# A nanobody against the tube protein Hcp

Target, the type VI secretion system tube protein Hcp from the Bacteroidota/Chlorobiota group: MTDVYLYFHGPDVAGDSQDSENIGAIEIMSFSFGSDMPTTDARSYAGSGTTGKVHMSDFSFVKSTDSASVPLMKHCWIGTHFEKVLVKCYRAHNTGRIEYLNILLESCVVSDFLIGASSGVPTESVMLNYGKISLKYTDSEKLSGKGSANKQVIAYDRVQNLAG

Starting nanobody: EVQLVESGGGLVQAGGSLRLSCVASGITVRRSQLAWYRQPPGNERDWVATIYGSDILYADSVKGRFTVSRDNAKNTLYLQMNSLEPEDTATYYCWDARRKIWGQGTLVTVSS

In silico complex, binder last:
């Protein structure tokens, strides 16, 4: 059962999801991204162009071949800029399924598209270079109490090197 | 038979407001994931906004000016467009992602 859904908008690339809450989404098997703070840069004025500059990795994801595959290959070849890529993550909850993590990537390019197969079912690894990443985490444990769910929101703009 | 019918387009002065309607038949808007798109003259269709269950996502060019809503009793999706600019001139379409169905479109022209 797929619990991670991805959307491309501006321009659009639709997948094949029939999930009742995520019709037309791209169903993805996994994703990754990360950040690190180079300590050598923090200690060396001569070797660094910045003080305290975080390195943000590109966003990558893995999917099975679907209706999005051919369009994404072409967009990678021509360097299309996408306005938004939205990733929705769900997990089980005693009242069904809840969205606990929402990742919004802005100003994206498909920087890498790899396709391969082993036991006959092709899978694809896709890399997105993004200008800004925003994350929203929703604490499901607080939904059982009174009041609104606790949401934690952070963002990073790689062009301006600004955290939010 | 599933149909989406847009209406409410027209000519409006820059800075003005307009509300578009998308009346659905054969489906229920209450639980559908629906979107607005627009096609500027001579260009490809551009995404405007999508409603995902209770969440709504907007293109940057319209965020803060456009609002999407549903009226479940009328089975209608709305696009409220405020502070219109000439760049908003386009044919506006309603989209049902599940059935991959477009409406026929309604033309909005924003004069300067």
């Amino acid at each position: 059962m797929t619990d991670v859904y991805l959307y491309f908008h501006g321009p659009d690339v639709a997948g094949d999801s029939q999930d009742s809450e995520n019709i037309g989404a791209i169903e993805i098997m996994s994703f990754s991204f990360g950040s690190d703070m180079p300590t050598t840069d923090a200690r060396s004025y001569a070797g660094s162009g910045t003080t305290g500059k975080v390195h943000m990795s590109d966003f990558s994801f893995v999917k099975s071949t679907d209706s999005a595959s051919v369009p994404l290959m072409k967009h990678c070849w021509i360097g299309t800029h996408f306005e938004k890529v939205l990733v929705k993550c769900y997990r089980a909850h005693n009242t069904g399924r809840i969205e606990y993590l929402n990742i919004l990537l802005e100003s994206c390019v498909v920087s890498d598209f790899l396709i391969g197969a082993s036991s006959g079912v092709p899978t694809e690894s896709v890399m997105l270079n993004y200008g800004k990443i925003s994350l929203k985490y929703t604490d499901s444990e607080k939904l059982s109490g009174k009041g609104s769910a606790n949401k934690q929101v952070i963002a990073y703009d790689r062009v301006q090197n600004l955290a939010g | 038979e599933v149909q989406l019918v847009e209406s409410g387009g027209g000519l409006v002065q820059a800075g003005g407001s307009l509300r578009l309607s998308c009346v659905a038949s054969g489906i229920t808007v209450r639980r559908s994931q629906l979107a607005w798109y627009r096609q500027p003259p001579g260009n490809e269709r551009d995404w405007v906004a999508t409603i995902y269950g209770s969440d709504i996502l907007y293109a940057d060019s319209v965020k803060g000016r456009f609002t999407v809503s549903r009226d479940n009793a009328k089975n209608t999706l709305y696009l409220q467009m405020n502070s219109l600019e000439p760049e908003d001139t386009a044919t506006y379409y309603c989209w049902d992602a599940r059935r991959k169905i477009w409406g026929q479109g309604t033309l909005v022209t924003v004069s300067s």

The site spanned a patch of target strands carrying Y7, H9, E83, K84, L86 and K88, along with the loops around D12 and I23. In the starting binder, Y52 and L57 of CDR2 lay across the strands, while A97 and R98 of CDR3 met target I23. The framework also took part: Y37 hydrogen-bonded to target D12, W47 rested against target H9 and K84, and D60 formed a salt bridge with that lysine.

Both chains are numbered sequentially, without an antibody numbering scheme. All structures and outcomes here were computed predictions, and no binding was measured.

## The CDR2 face and the CDR3 loop

The replacement A59->P, at the end of CDR2, was disfavored by the calculation. Alanine had only grazed target E83, and with proline the binder could not be placed reliably. Proline restricts the backbone and removes an amide hydrogen, so it may have disturbed the segment that presented binder D60 to the target.

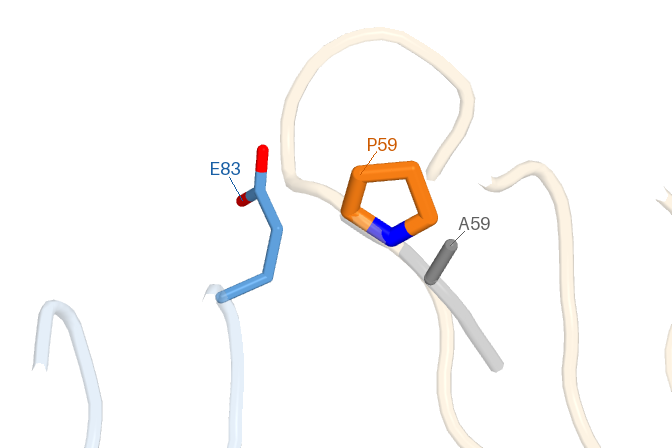
A59->P beside target E83, with the old side chain in gray, the new one in orange and the target residue in blue. Dashes in these pictures mark polar contacts in a single prediction; the text follows the consensus of the predictions, so the two can differ.

In the middle of CDR2, L57->F was predicted to diminish binding greatly. Leucine had made hydrophobic contact with target L86 and L104, whereas the phenylalanine design gave no trustworthy pose. Both side chains are nonpolar, which suggested that the size or rigidity of the ring was the difficulty.

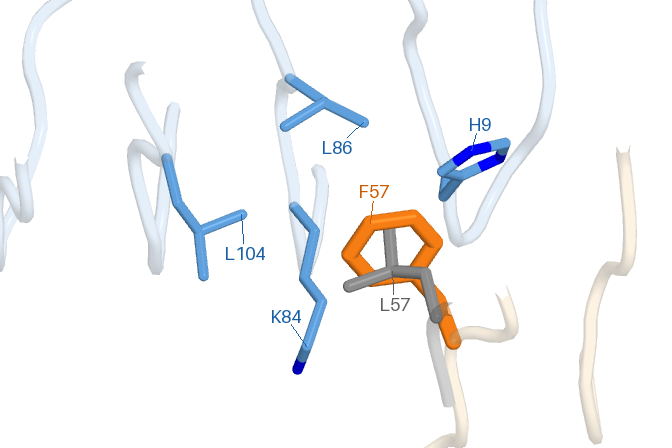
L57->F with target H9, K84, L86 and L104.

The calculation was indifferent to R98->S in CDR3. Arginine had leaned on target I23, while the short serine only skimmed target A14, I23 and G24. Binder Y37 gained a hydrogen bond to the target D12 backbone, and binder W47 reached target G10 and E83. Against this, hydrogen bonds from binder Y52 to target H9 and from binder D60 to target E83 disappeared. These changes may have offset each other, and the starting sequence remained the current lead.

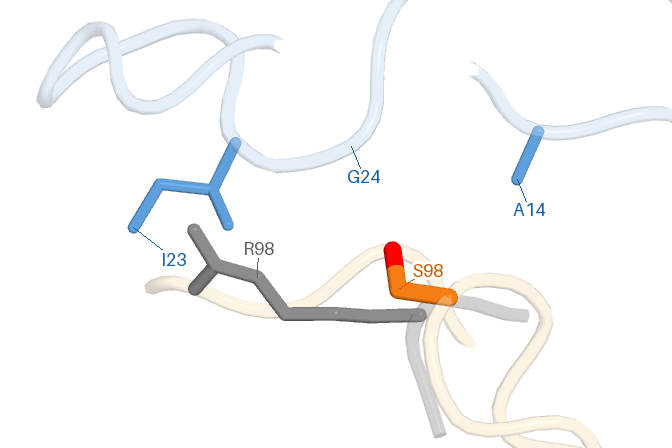
R98->S near target A14, I23 and G24, with the old binder laid onto the new pose.

Y52->T, in CDR2, was strongly favored by the calculation and became the current lead. Tyrosine had lain against target Y7 and K88 and hydrogen-bonded to target H9. Threonine kept only the Y7 contact, and the binder shifted. Its Y37 gained a hydrogen bond to the target D12 backbone, its W47 settled against target G10 and E83, and its D60 lost both a backbone hydrogen bond and a like-charge approach to target E83.

Removing the ring plausibly let the binder sit more comfortably. The same Y37 and W47 contacts had appeared with R98->S to no net benefit, however, so they alone did not explain the gain.

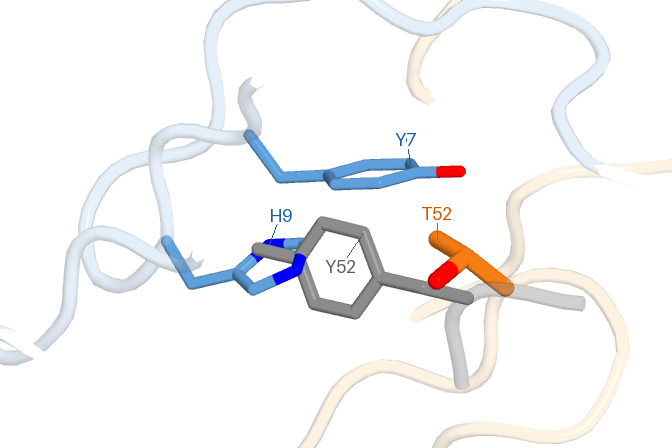
Y52->T near target Y7 and H9, with the old binder superimposed on the new pose.

## The CDR3 arginines and the far end of CDR2

R99->N in CDR3 was predicted to diminish binding and was dropped. Neither arginine nor asparagine held a steady contact with the target, so the contacts did not explain the result. An effect on loop shape or overall charge was possible.

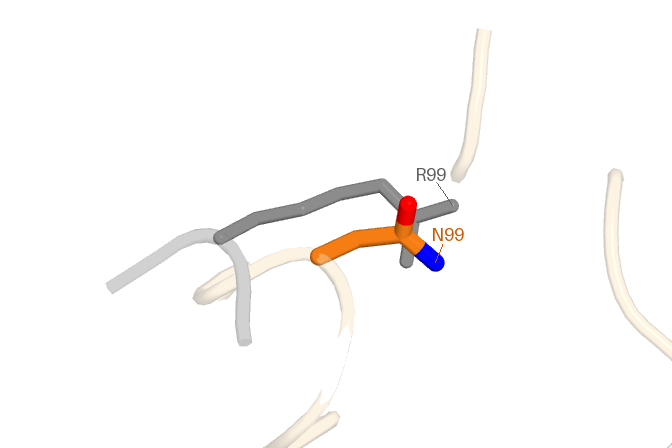
R99->N, with no target residue close enough to be drawn.

Next door, R98->K left predicted binding about where it was and was not kept. In the current lead, arginine only brushed target A14, Q18 and I23. Lysine formed a salt bridge with target D16, while binder D55 stopped resting against target K88. Surface charge pairs often gain little over their interactions with water, which may be why the bridge brought no advantage.

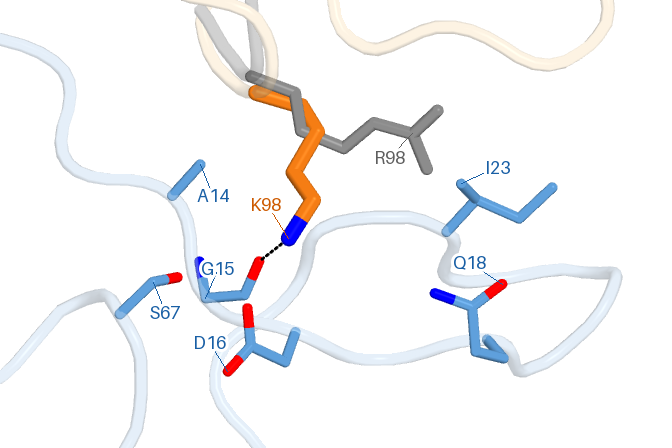
R98->K among target A14, G15, D16, Q18, I23 and S67.

The calculation disfavored A59->W in CDR2, and alanine stayed. Despite its size, tryptophan made no more than the glancing contact with target E83 that alanine had made. The indole apparently found no surface to bury itself against, although the contacts showed no specific cause for the penalty.

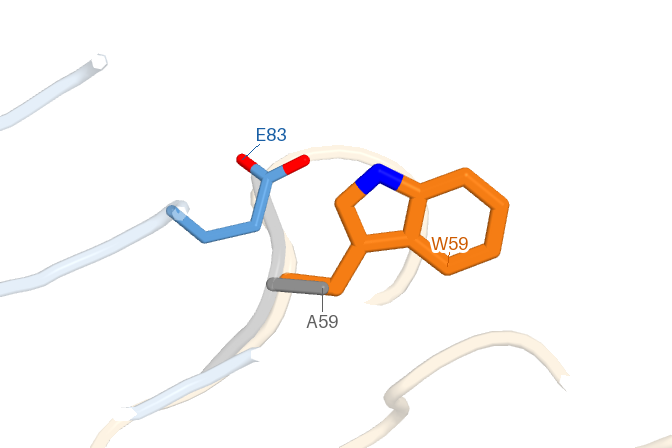
A59->W next to target E83.

L57->V was predicted to boost binding, and it joined T52 in the current lead. At this stage the CDR2 leucine touched target H9, K84 and L86, of which valine retained only H9. Backbone hydrogen bonds appeared between binder Y58 and target K84 and between binder D60 and target E83, although the latter two acids also drew closer. Taken with the phenylalanine result, this suggested limited room at position 57, where a compact, beta-branched residue could let the strand lie nearer the target.

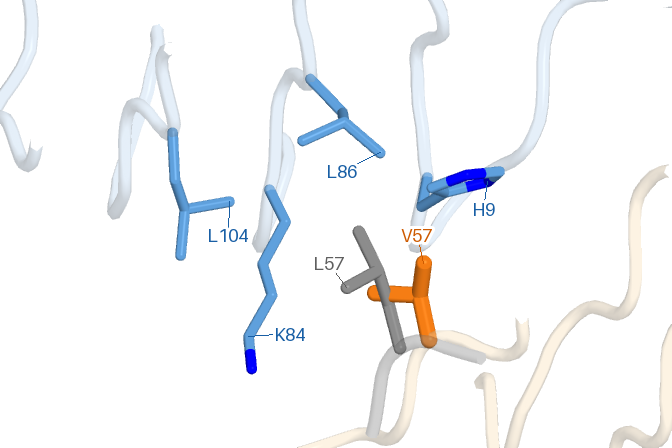
L57->V with target H9, K84, L86 and L104.

## Around the framework contacts

In CDR1, S32->R made no appreciable difference to the calculation. Serine had lightly touched target I23, and arginine found no lasting partner. Binder S54 gained a hydrogen bond to target K88, and binder W95 replaced Y37 in packing against target D12. The backbone bond from binder Y58 to target K84 was lost, as was the like-charge approach of binder D55 to target E99. The exchange seemed even, and serine was retained.

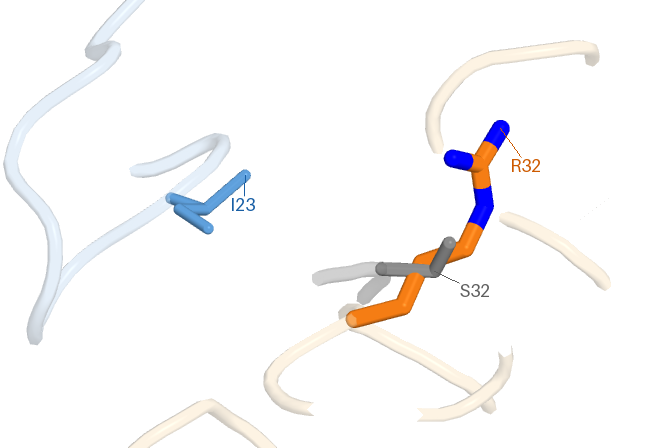
S32->R near target I23.

W95->N, at the base of CDR3, was also neutral and was set aside. Both side chains made only marginal contact with target D12. Binder Y37 lost its packing against that aspartate, while binder R98 gained contact with target A14 and a salt bridge to target D16. The large ring therefore seemed dispensable at the modelled interface.

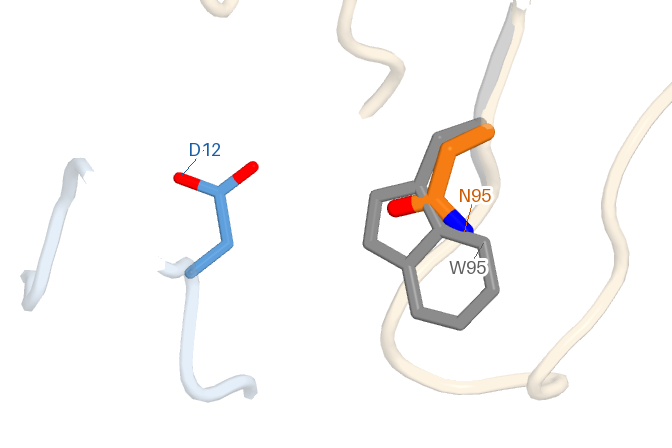
W95->N beside target D12.

Predicted binding was essentially unchanged by Y58->I in CDR2, so tyrosine stayed. The backbone hydrogen bond to target K84 gave way to a faint contact, and binder D55 no longer lay against target K88. Like-charge approaches between binder D55 and target E99, and between binder K63 and target K84, also vanished, which may have compensated.

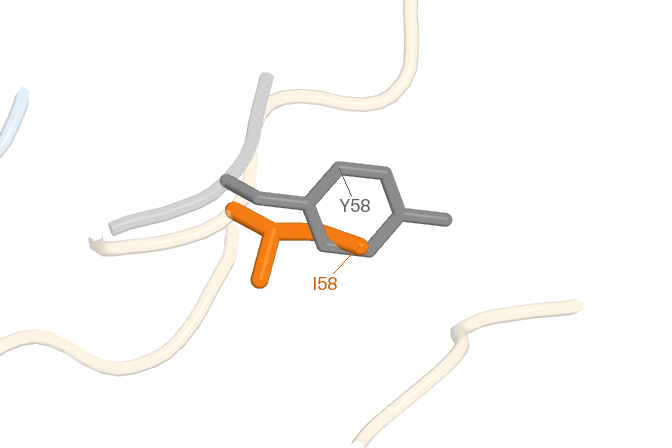
Y58->I, with no target residue near enough to be shown.

## CDR3 and the target loops

R98->Q was favored by the calculation and entered the current lead alongside T52 and V57. Arginine had only skirted target A14, G15 and Q18. Glutamine nestled against target G24, and Q33 in the binder's CDR1 gained a hydrogen bond to the G24 backbone. Glycine leaves its backbone accessible, which may suit a neutral side chain of medium length. In earlier leads, serine had perhaps been too short to benefit, and lysine had paired with target D16 instead.

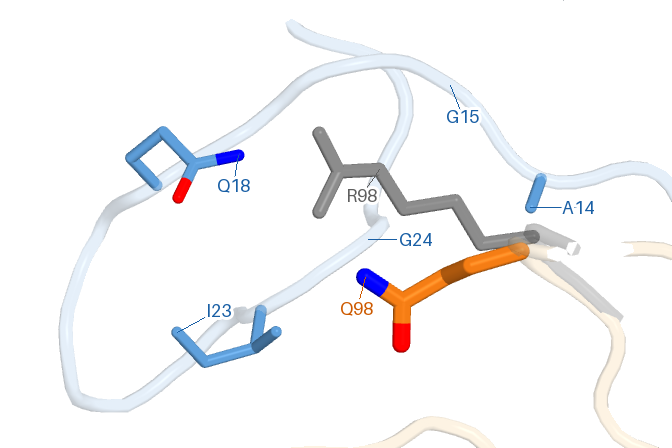
R98->Q among target A14, G15, Q18, I23 and G24.

The neighboring replacement A97->V was neither favored nor disfavored, and it was not carried forward. Valine turned alanine's light contacts with target D12 and A14 into closer packing. Binder Q33 hydrogen-bonded to the target I23 backbone, while binder T52 and Q98 met target N22 and I23, respectively. The contacts did not reveal why this fuller interface brought no gain.

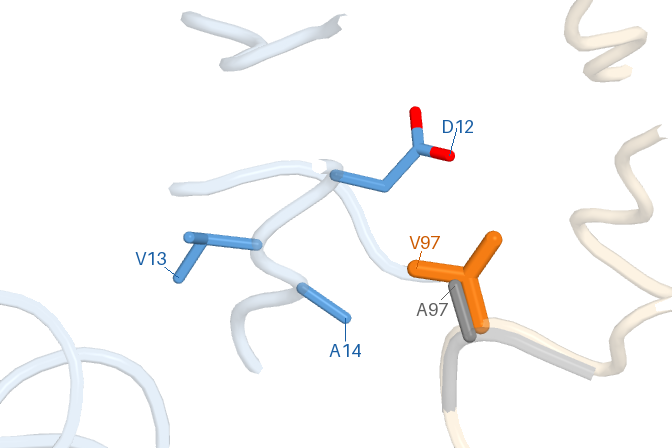
A97->V with target D12, V13 and A14.

## CDR2 along the target strands

A59->Y had little effect on predicted binding, and the current lead stood. Tyrosine rested against target E83, which alanine had scarcely reached, and binder R31 and V57 gained contact with target I23 and K84, respectively. The backbone hydrogen bonds of binder Y58 and D60 were lost, along with the like-charge approach of D60 to target E83. The design appeared to trade hydrogen bonding for packing.

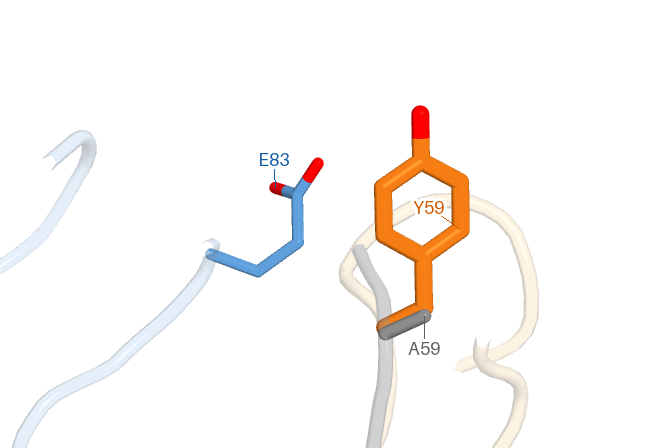
A59->Y beside target E83.

With T52->V, the calculation showed no clear preference, and threonine was kept. Valine, of nearly the same shape, preserved the contact with target Y7 and added target N22, while binder Q33 hydrogen-bonded to the target I23 backbone. The hydroxyl thus seemed unnecessary, pointing to compact shape as the likely merit of threonine over tyrosine.

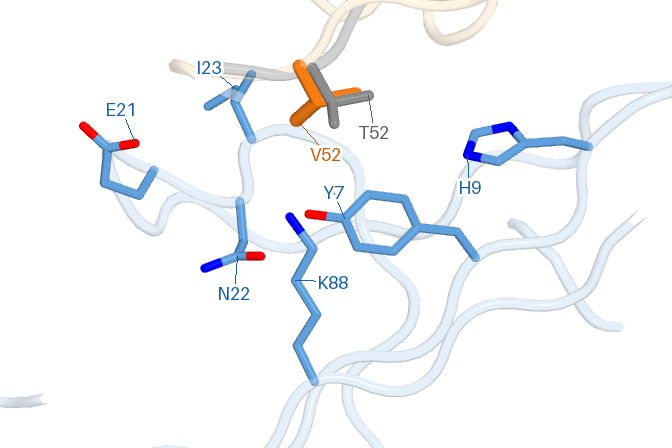
T52->V with target Y7, H9, E21, N22, I23 and K88.

D55->S came out level with the current lead and was not adopted. Aspartate had formed a salt bridge with target K88 while sitting close to the negative charge of target E99. Serine hydrogen-bonded to K88 instead, and binder T52 gained contact with target N22. Giving up an attraction together with a repulsion plausibly left the balance unchanged.

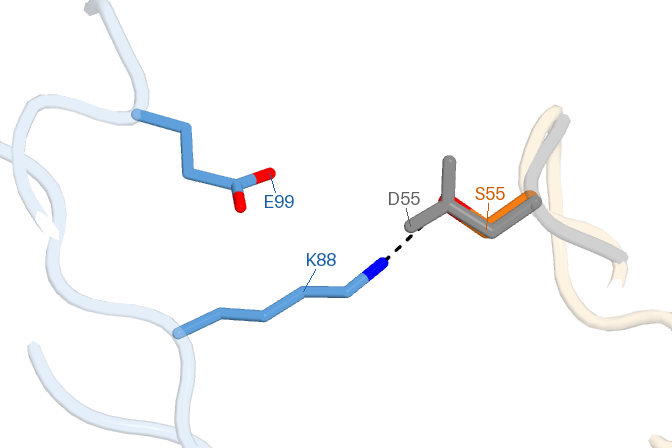
D55->S near target K88 and E99.

## The whole interface

The best design was Y52->T/L57->V/R98->Q, which the calculation favored over the start by a large margin.

Final nanobody: EVQLVESGGGLVQAGGSLRLSCVASGITVRRSQLAWYRQPPGNERDWVATITGSDIVYADSVKGRFTVSRDNAKNTLYLQMNSLEPEDTATYYCWDAQRKIWGQGTLVTVSS

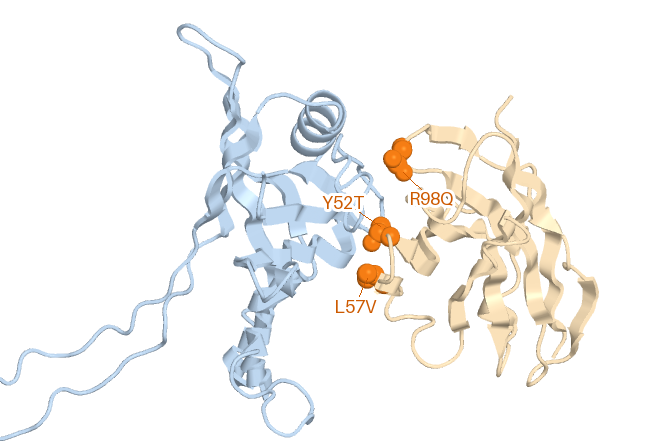
The final complex, with the target in pale blue, the binder in pale orange and the side chains of Y52->T/L57->V/R98->Q as orange spheres.

The confidently predicted interface drew heavily on the framework and CDR2. Binder Y37 and T50 hydrogen-bonded to target D12, and binder W47 covered target H9, G10 and E83. Binder Y58 and D60 made backbone hydrogen bonds to target K84 and E83, respectively, and D60 also formed a salt bridge with K84. Positions 37, 47, 50 and 60 were never varied, so the case for keeping their hydroxyls, rings and charge rested on the modelled contacts alone.

Around that core, the predictions favored compact, beta-branched binder residues facing the target strands: threonine or valine at 52 against Y7, and valine at 57 against H9. At binder position 98 they favored glutamine against target G24, with binder Q33 bonding to the backbone there. Either aspartate or serine served at 55, opposite target K88.

In the binder, the predictions argued against tyrosine at 52, phenylalanine at 57, proline or tryptophan at 59, and asparagine in place of R99. Extra packing at 97 and a salt bridge to target D16 brought no computed advantage. The largest predicted gain came from putting a smaller side chain where CDR2 met the target strands.